# Substitutions in an antibody Fv against the toxin RelE

The target is the addiction module toxin RelE from the Patescibacteria group: MQVIITPRVLKQYNRLPKTEQVKIKKKLLMLEQYPQEGKKLSGEYSELHSLKAWPYRIIYFIDNRQRKVYIVTISHRQGVYK

The starting binder is an antibody Fv: VH: QVQLQESGPGLVKPSETLSLTCTVSGFTDDFDRWHWVRQAPGKGLEWLGVIDYEGDTYYNTPFTSRLTISVDTSKNQFSLKLSSVTAADTAVYYCARDVFNSLQHWGQGTLVTVSS VL: EIVLTQSPDFQSVTPKEKVTITCRASQSGSAFFHWYQQKPDQSPKLLIKHTDTLQSGIPSRFSGSGSGTDFTLTINSLEAEDAATYYCQQANVESSTFGQGTKLEIK

The site combines a largely hydrophobic strand surface (I59, F61, Y70, V72) with a loop bearing E44, Y45, E47 and L48, and a helix presenting R8 and K11. Binder residues carry H: or L: for the heavy or light chain, target residues have no prefix, and numbering is sequential along each chain.

All structures and outcomes here are computed predictions, plausible but untested by experiment. Each variant is built on and compared with the reference, the best design so far.

## H:L103A/L:F32N

Q: What happens when two hydrophobic side chains shrink?

A: H:L103A/L:F32N is predicted to be severely damaging and is dropped. L:F32 rests against F61 and Y70, while H:L103 has no stable target contact. The variant cannot be placed reliably, so lost aromatic packing and a disturbed CDR-H3 are both possible causes.

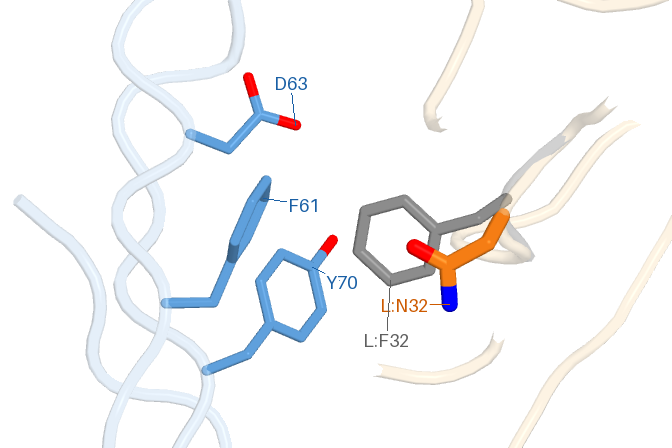
L:F32N overlaid on the reference pose, with the old side chain gray, the new one orange, and target F61, D63 and Y70 blue. These views use one predicted model apiece and draw its polar contacts as dashes; a bond that most other predictions lack is treated as absent in the text.

## H:V99R/L:V93Q

Q: How do longer, polar replacements for two valines fare?

A: H:V99R/L:V93Q is predicted to bind worse, so both valines stay. H:V99 lies against Y45, and L:V93 grazes T6. Arginine may crowd Y45, but no dependable pose emerges to show this.

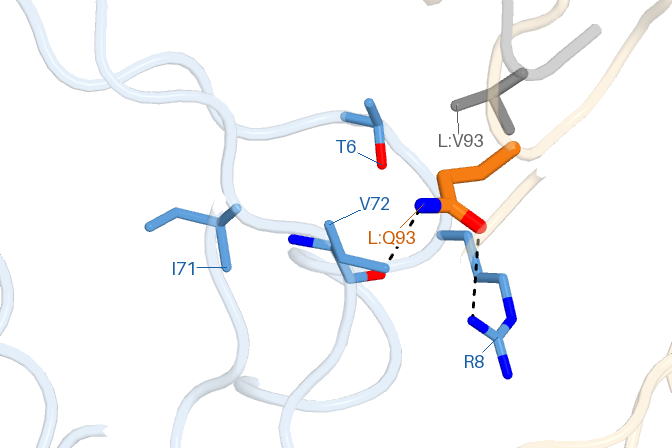
L:V93Q with target T6, R8, I71 and V72.

## H:D29N/H:E54D

Q: What if one acid is neutralized and another shortened?

A: Predicted binding is essentially unchanged by H:D29N/H:E54D, and the reference stands. H:N29 loses the salt bridge to R57 but still hydrogen-bonds to Y45, while H:D54 pairs with R8 instead of R15. New hydrogen bonds from H:D30 to S75 and H:H105 to E44 may offset the loss.

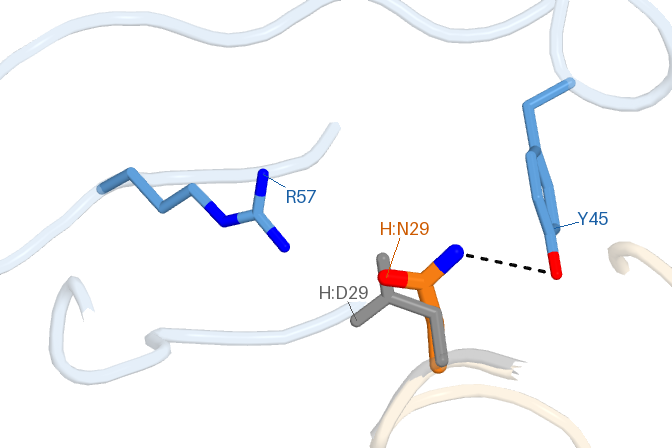
H:D29N with target Y45 and R57.

## H:D30P/L:D52K

Q: What follows when two aspartates become proline and lysine?

A: H:D30P/L:D52K comes out far behind in the prediction and is discarded. H:D30 pairs with R57 and L:D52 with R65. The variant's placement is uncertain, but neither salt bridge can survive, and lysine may repel R65.

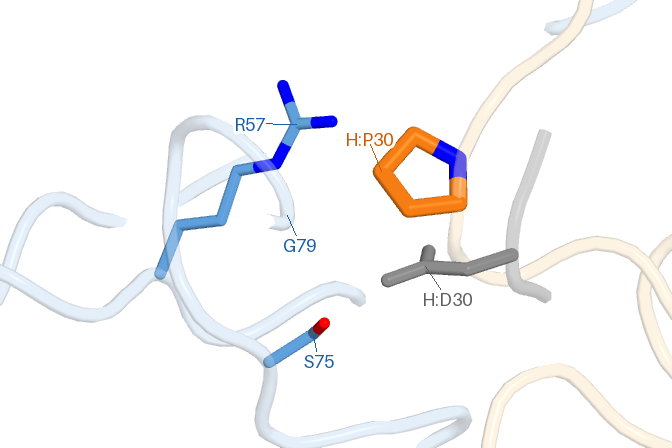
H:D30P with target R57, S75 and G79.

## H:D56N/L:F32H

Q: How does an amide in CDR-H2 combine with histidine in CDR-L1?

A: H:D56N/L:F32H is predicted to bind better and becomes the reference. L:H32 gives up F61, keeps a ring against Y70 and adds a hydrogen bond to D63. H:N56 loses the K11 salt bridge and only brushes R8, while H:V99 gains contact with E47. A polar ring plausibly suits this spot, though neither substitution is tested alone.

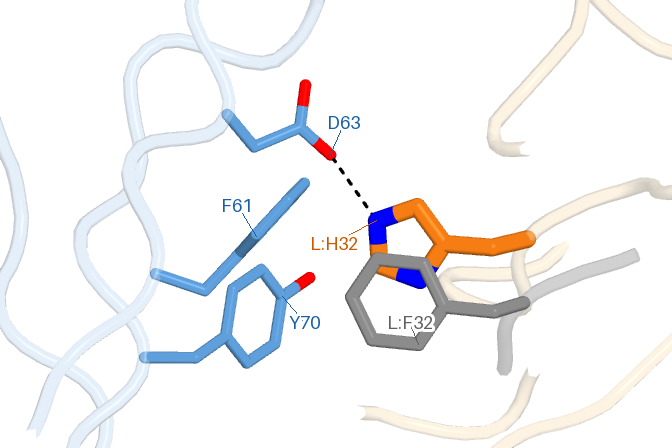
L:F32H with target F61, D63 and Y70.

## L:H50L

Q: What does leucine do in CDR-L2?

A: Predicted binding is greatly reduced by L:H50L, so histidine stays. L:H50 both hydrogen-bonds to E47 and leans on F61. Leucine cannot make that bond, which may explain why the variant finds no convincing pose.

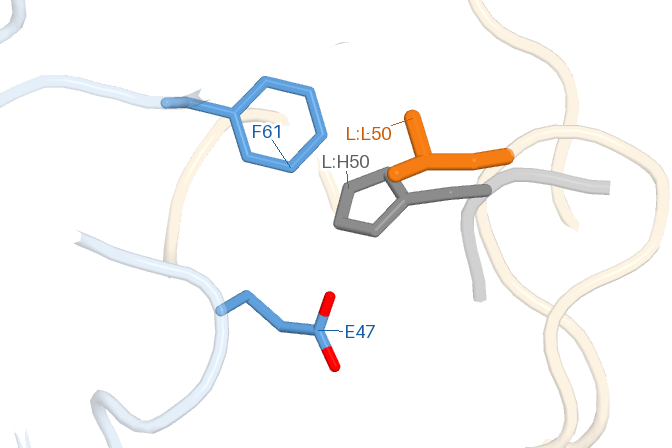
L:H50L with target E47 and F61.

## H:F27L

Q: What if a CDR-H1 ring gives way to a branched chain?

A: H:F27L is predicted to bind more weakly and is set aside. Phenylalanine sits against Y45, which leucine hardly reaches, suggesting that this packing is useful. H:D52 also loses its packing against R8.

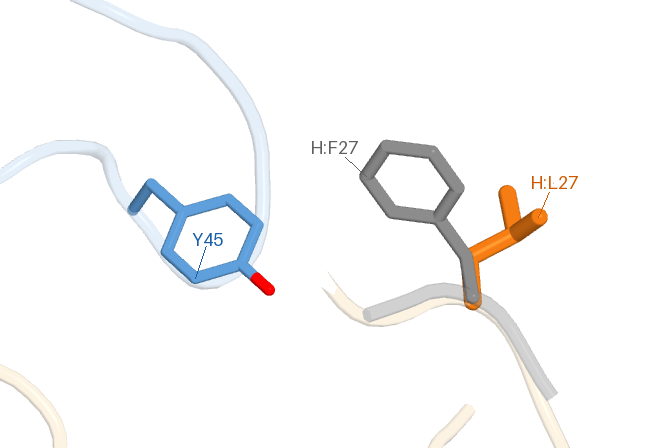
H:F27L with target Y45.

## H:F27W

Q: And a larger ring at the same position?

A: H:F27W also comes out behind in the prediction, leaving phenylalanine in place. Tryptophan maintains contact with Y45, but H:V99 loses E47, perhaps because the extra bulk shifts neighboring loops.

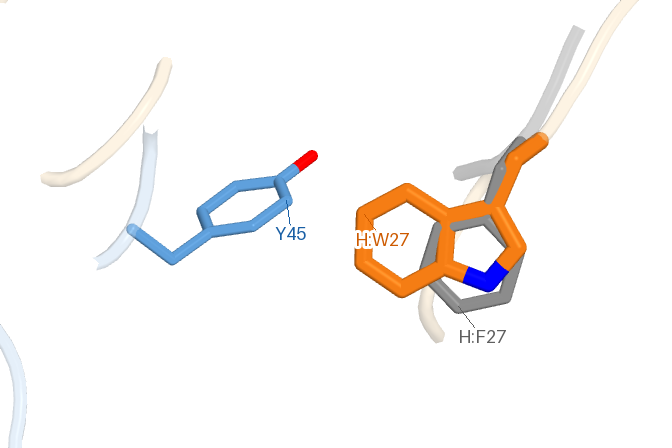
H:F27W with target Y45.

## L:S30D

Q: What does adding an acid to CDR-L1 do?

A: L:S30D is predicted to be advantageous and is carried forward. Serine only skims Y70, whereas aspartate packs against it, hydrogen-bonds to it and forms a salt bridge with K68. A carboxylate appears well matched to the neighboring hydroxyl and positive charge.

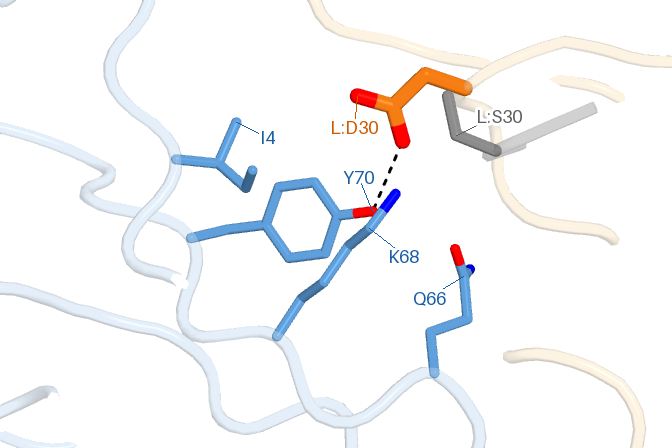
L:S30D with target I4, Q66, K68 and Y70.

## H:D29N/H:Y53V

Q: What comes of neutralizing an acid while trimming a tyrosine?

A: H:D29N/H:Y53V is predicted to bind more tightly, giving a new reference. H:N29 again keeps Y45 and releases R57. H:V53 loses the tyrosine's contact with Y81 and scarcely meets R8. Elsewhere, H:D30 gains a backbone hydrogen bond with R8 and H:N56 bonds to K11, while packing is lost between H:F31 and L41 and between H:R97 and Y45. The loops may settle closer to the helix, but neither substitution can be credited separately.

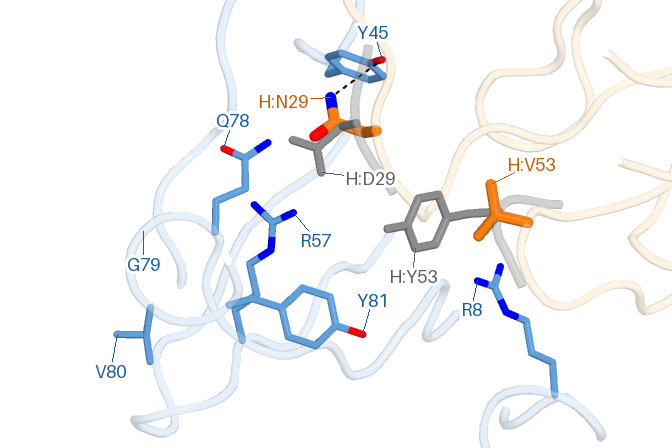
H:D29N/H:Y53V with target residues including R8, Y45, R57 and Y81.

## H:E54D/L:V93P

Q: How does a shorter acid fare alongside proline in CDR-L3?

A: H:E54D/L:V93P is predicted to bind far worse and is not kept. H:D54 retains the R8 salt bridge but loses glutamate's hydrogen bond to Q12, and H:N56 lets go of K11. L:P93 makes only glancing contact with T6, where valine packs.

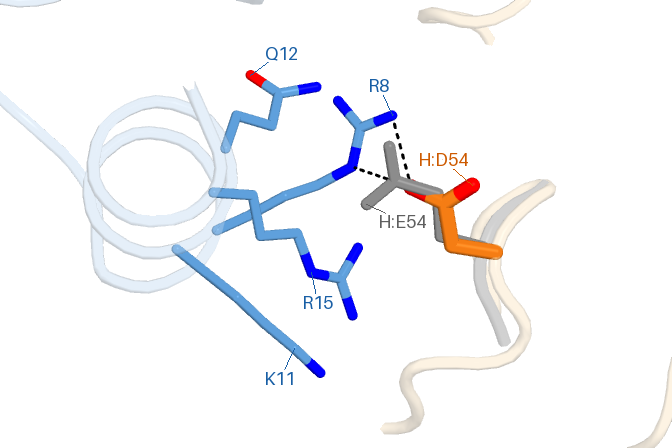
H:E54D with target R8, K11, Q12 and R15.

## L:V93P

Q: What does the proline do alone?

A: Predicted binding is reduced by L:V93P, and valine stays. Packing against T6 fades, and H:E54 loses its bond to Q12 even without being shortened. The paired variant's larger drop suggests that H:E54D adds a cost in that setting, although it is tolerated in the earlier pairing.

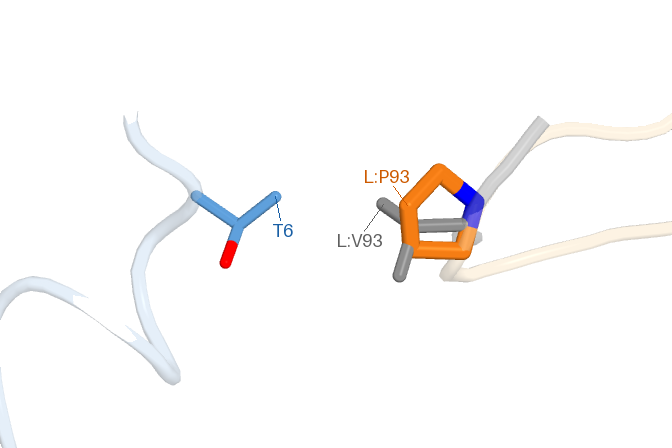
L:V93P with target T6.

## L:A31V

Q: What about a little more bulk in CDR-L1?

A: L:A31V is predicted to be tolerated, without displacing the reference. Alanine and valine both just brush Q66, so the extra carbons apparently find little to engage.

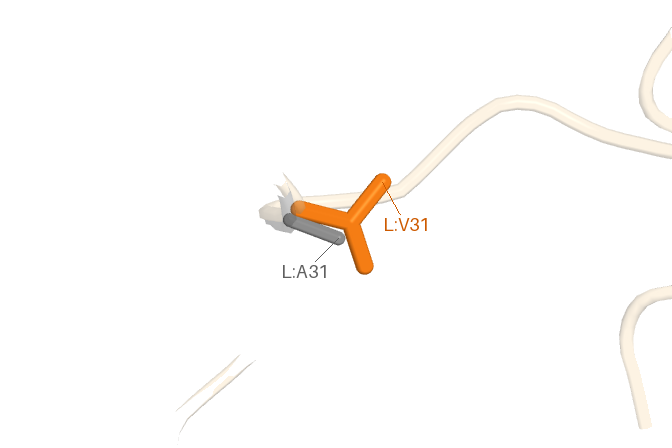
L:A31V, with no target residue near enough to draw.

## H:F31P/H:E54D

Q: What if proline in CDR-H1 accompanies the shorter acid?

A: H:F31P/H:E54D falls far behind in the prediction and is dropped. H:F31 nestles among Y45, L48, I59 and T73, while H:E54 engages R8 and Q12. Proline probably leaves that hydrophobic patch unfilled, though the variant has no trustworthy pose.

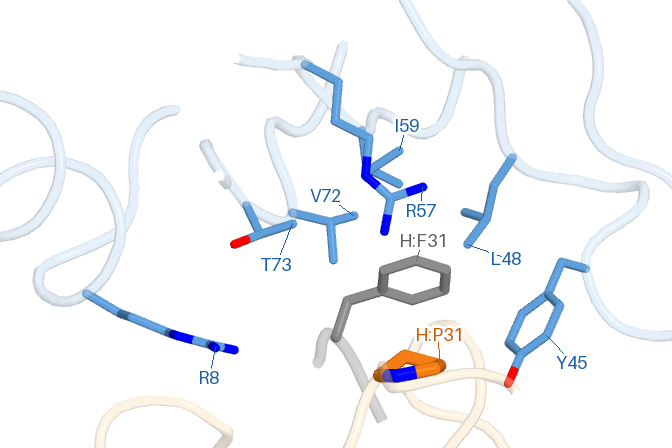
H:F31P overlaid on the reference pose, with target residues including Y45, L48, I59 and T73.

## H:F31P/H:D32N

Q: And the same proline with a neighboring amide?

A: H:F31P/H:D32N is predicted to be highly damaging too, so the reference holds. H:D32 hydrogen-bonds to Y45 and lies against it, and the variant again cannot be positioned reliably. The shared proline is the likeliest cause, but it is never tested alone.

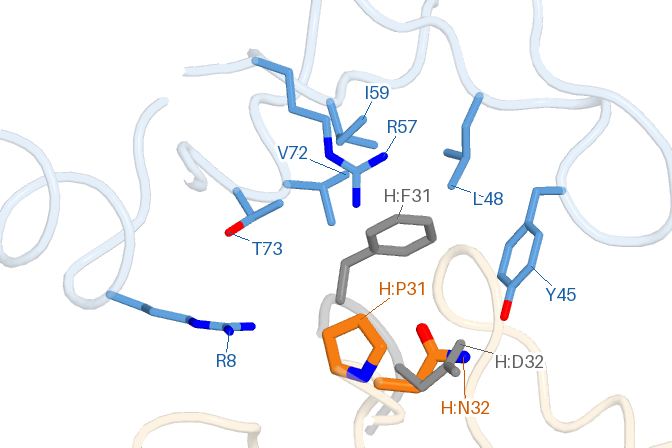
H:F31P/H:D32N overlaid on the reference pose, with target residues including Y45, L48 and I59.

## H:F27N/L:T51W

Q: What if one chain loses a ring and the other gains one?

A: H:F27N/L:T51W leaves predicted binding about level and is not adopted. H:N27 only grazes E44 and Y45, while L:W51 lies along R65 and Q66, where threonine hardly meets R65. H:R97 regains packing with Y45, and L:H32 loses Y70. Gains and losses may cancel.

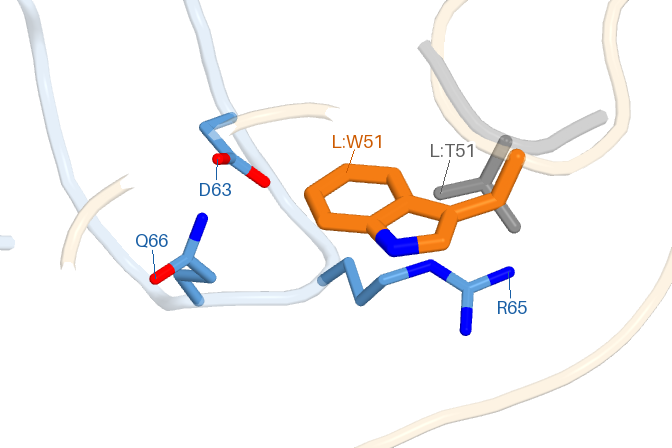
L:T51W with target D63, R65 and Q66.

## H:R33Q

Q: What does removing a positive charge from CDR-H1 do?

A: H:R33Q is predicted to bind worse, and arginine stays. Neither side chain contacts the target consistently, yet H:D52 loses packing with R8, and H:E54 loses both R8 and Q12. H:R33 may hold these acids in position.

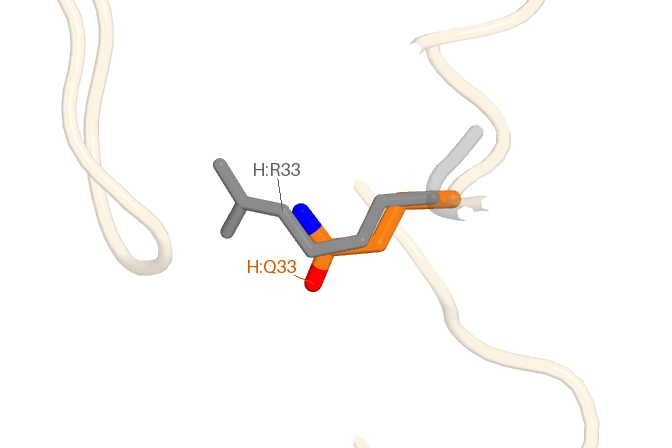
H:R33Q, with no target residue near enough to draw.

## The resulting design

The overall best design carries H:D29N/H:Y53V/H:D56N/L:S30D/L:F32H and is predicted to bind far better than the start, with a confidently modelled interface.

Its sequence is: VH: QVQLQESGPGLVKPSETLSLTCTVSGFTNDFDRWHWVRQAPGKGLEWLGVIDVEGNTYYNTPFTSRLTISVDTSKNQFSLKLSSVTAADTAVYYCARDVFNSLQHWGQGTLVTVSS VL: EIVLTQSPDFQSVTPKEKVTITCRASQSGDAHFHWYQQKPDQSPKLLIKHTDTLQSGIPSRFSGSGSGTDFTLTINSLEAEDAATYYCQQANVESSTFGQGTKLEIK

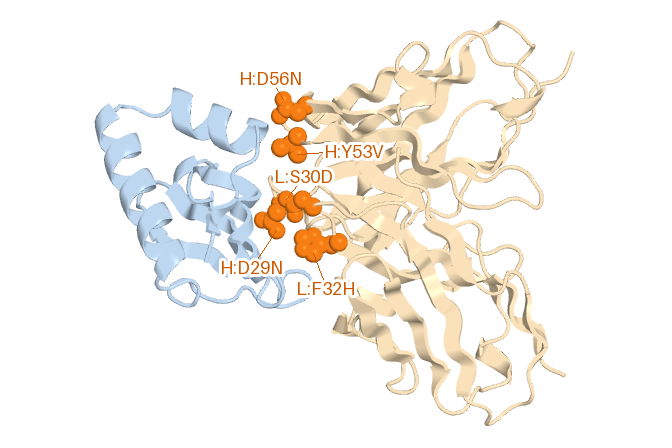
The whole final complex, with the target pale blue, the binder pale orange and side chains that differ from the start as orange spheres.

## What RelE wants from a binder

The predictions favor an aromatic center: H:F31 against Y45, L48, I59 and T73, and H:F100, never varied, against F61, Y70 and V72. Y45 is further surrounded by packing from H:F27 and H:V99 and hydrogen bonds from H:N29, H:D32 and H:R97. Histidines at L:32 and L:50 suit places where a target ring adjoins an acid.

Around this center, the favored design sets acids opposite basic residues: L:D30 at K68, L:D52 at R65, and H:D52 and H:E54 at R8, apparently supported by H:R33. Not every salt bridge is needed, since asparagine serves at H:29 and H:56.

The predictions disfavor leucine at L:50, leucine or tryptophan at H:27, proline at L:93 and glutamine at H:33. On evidence from paired substitutions only, they also discourage proline at H:30 or H:31, arginine at H:99, asparagine at L:32 and charge reversal at L:52.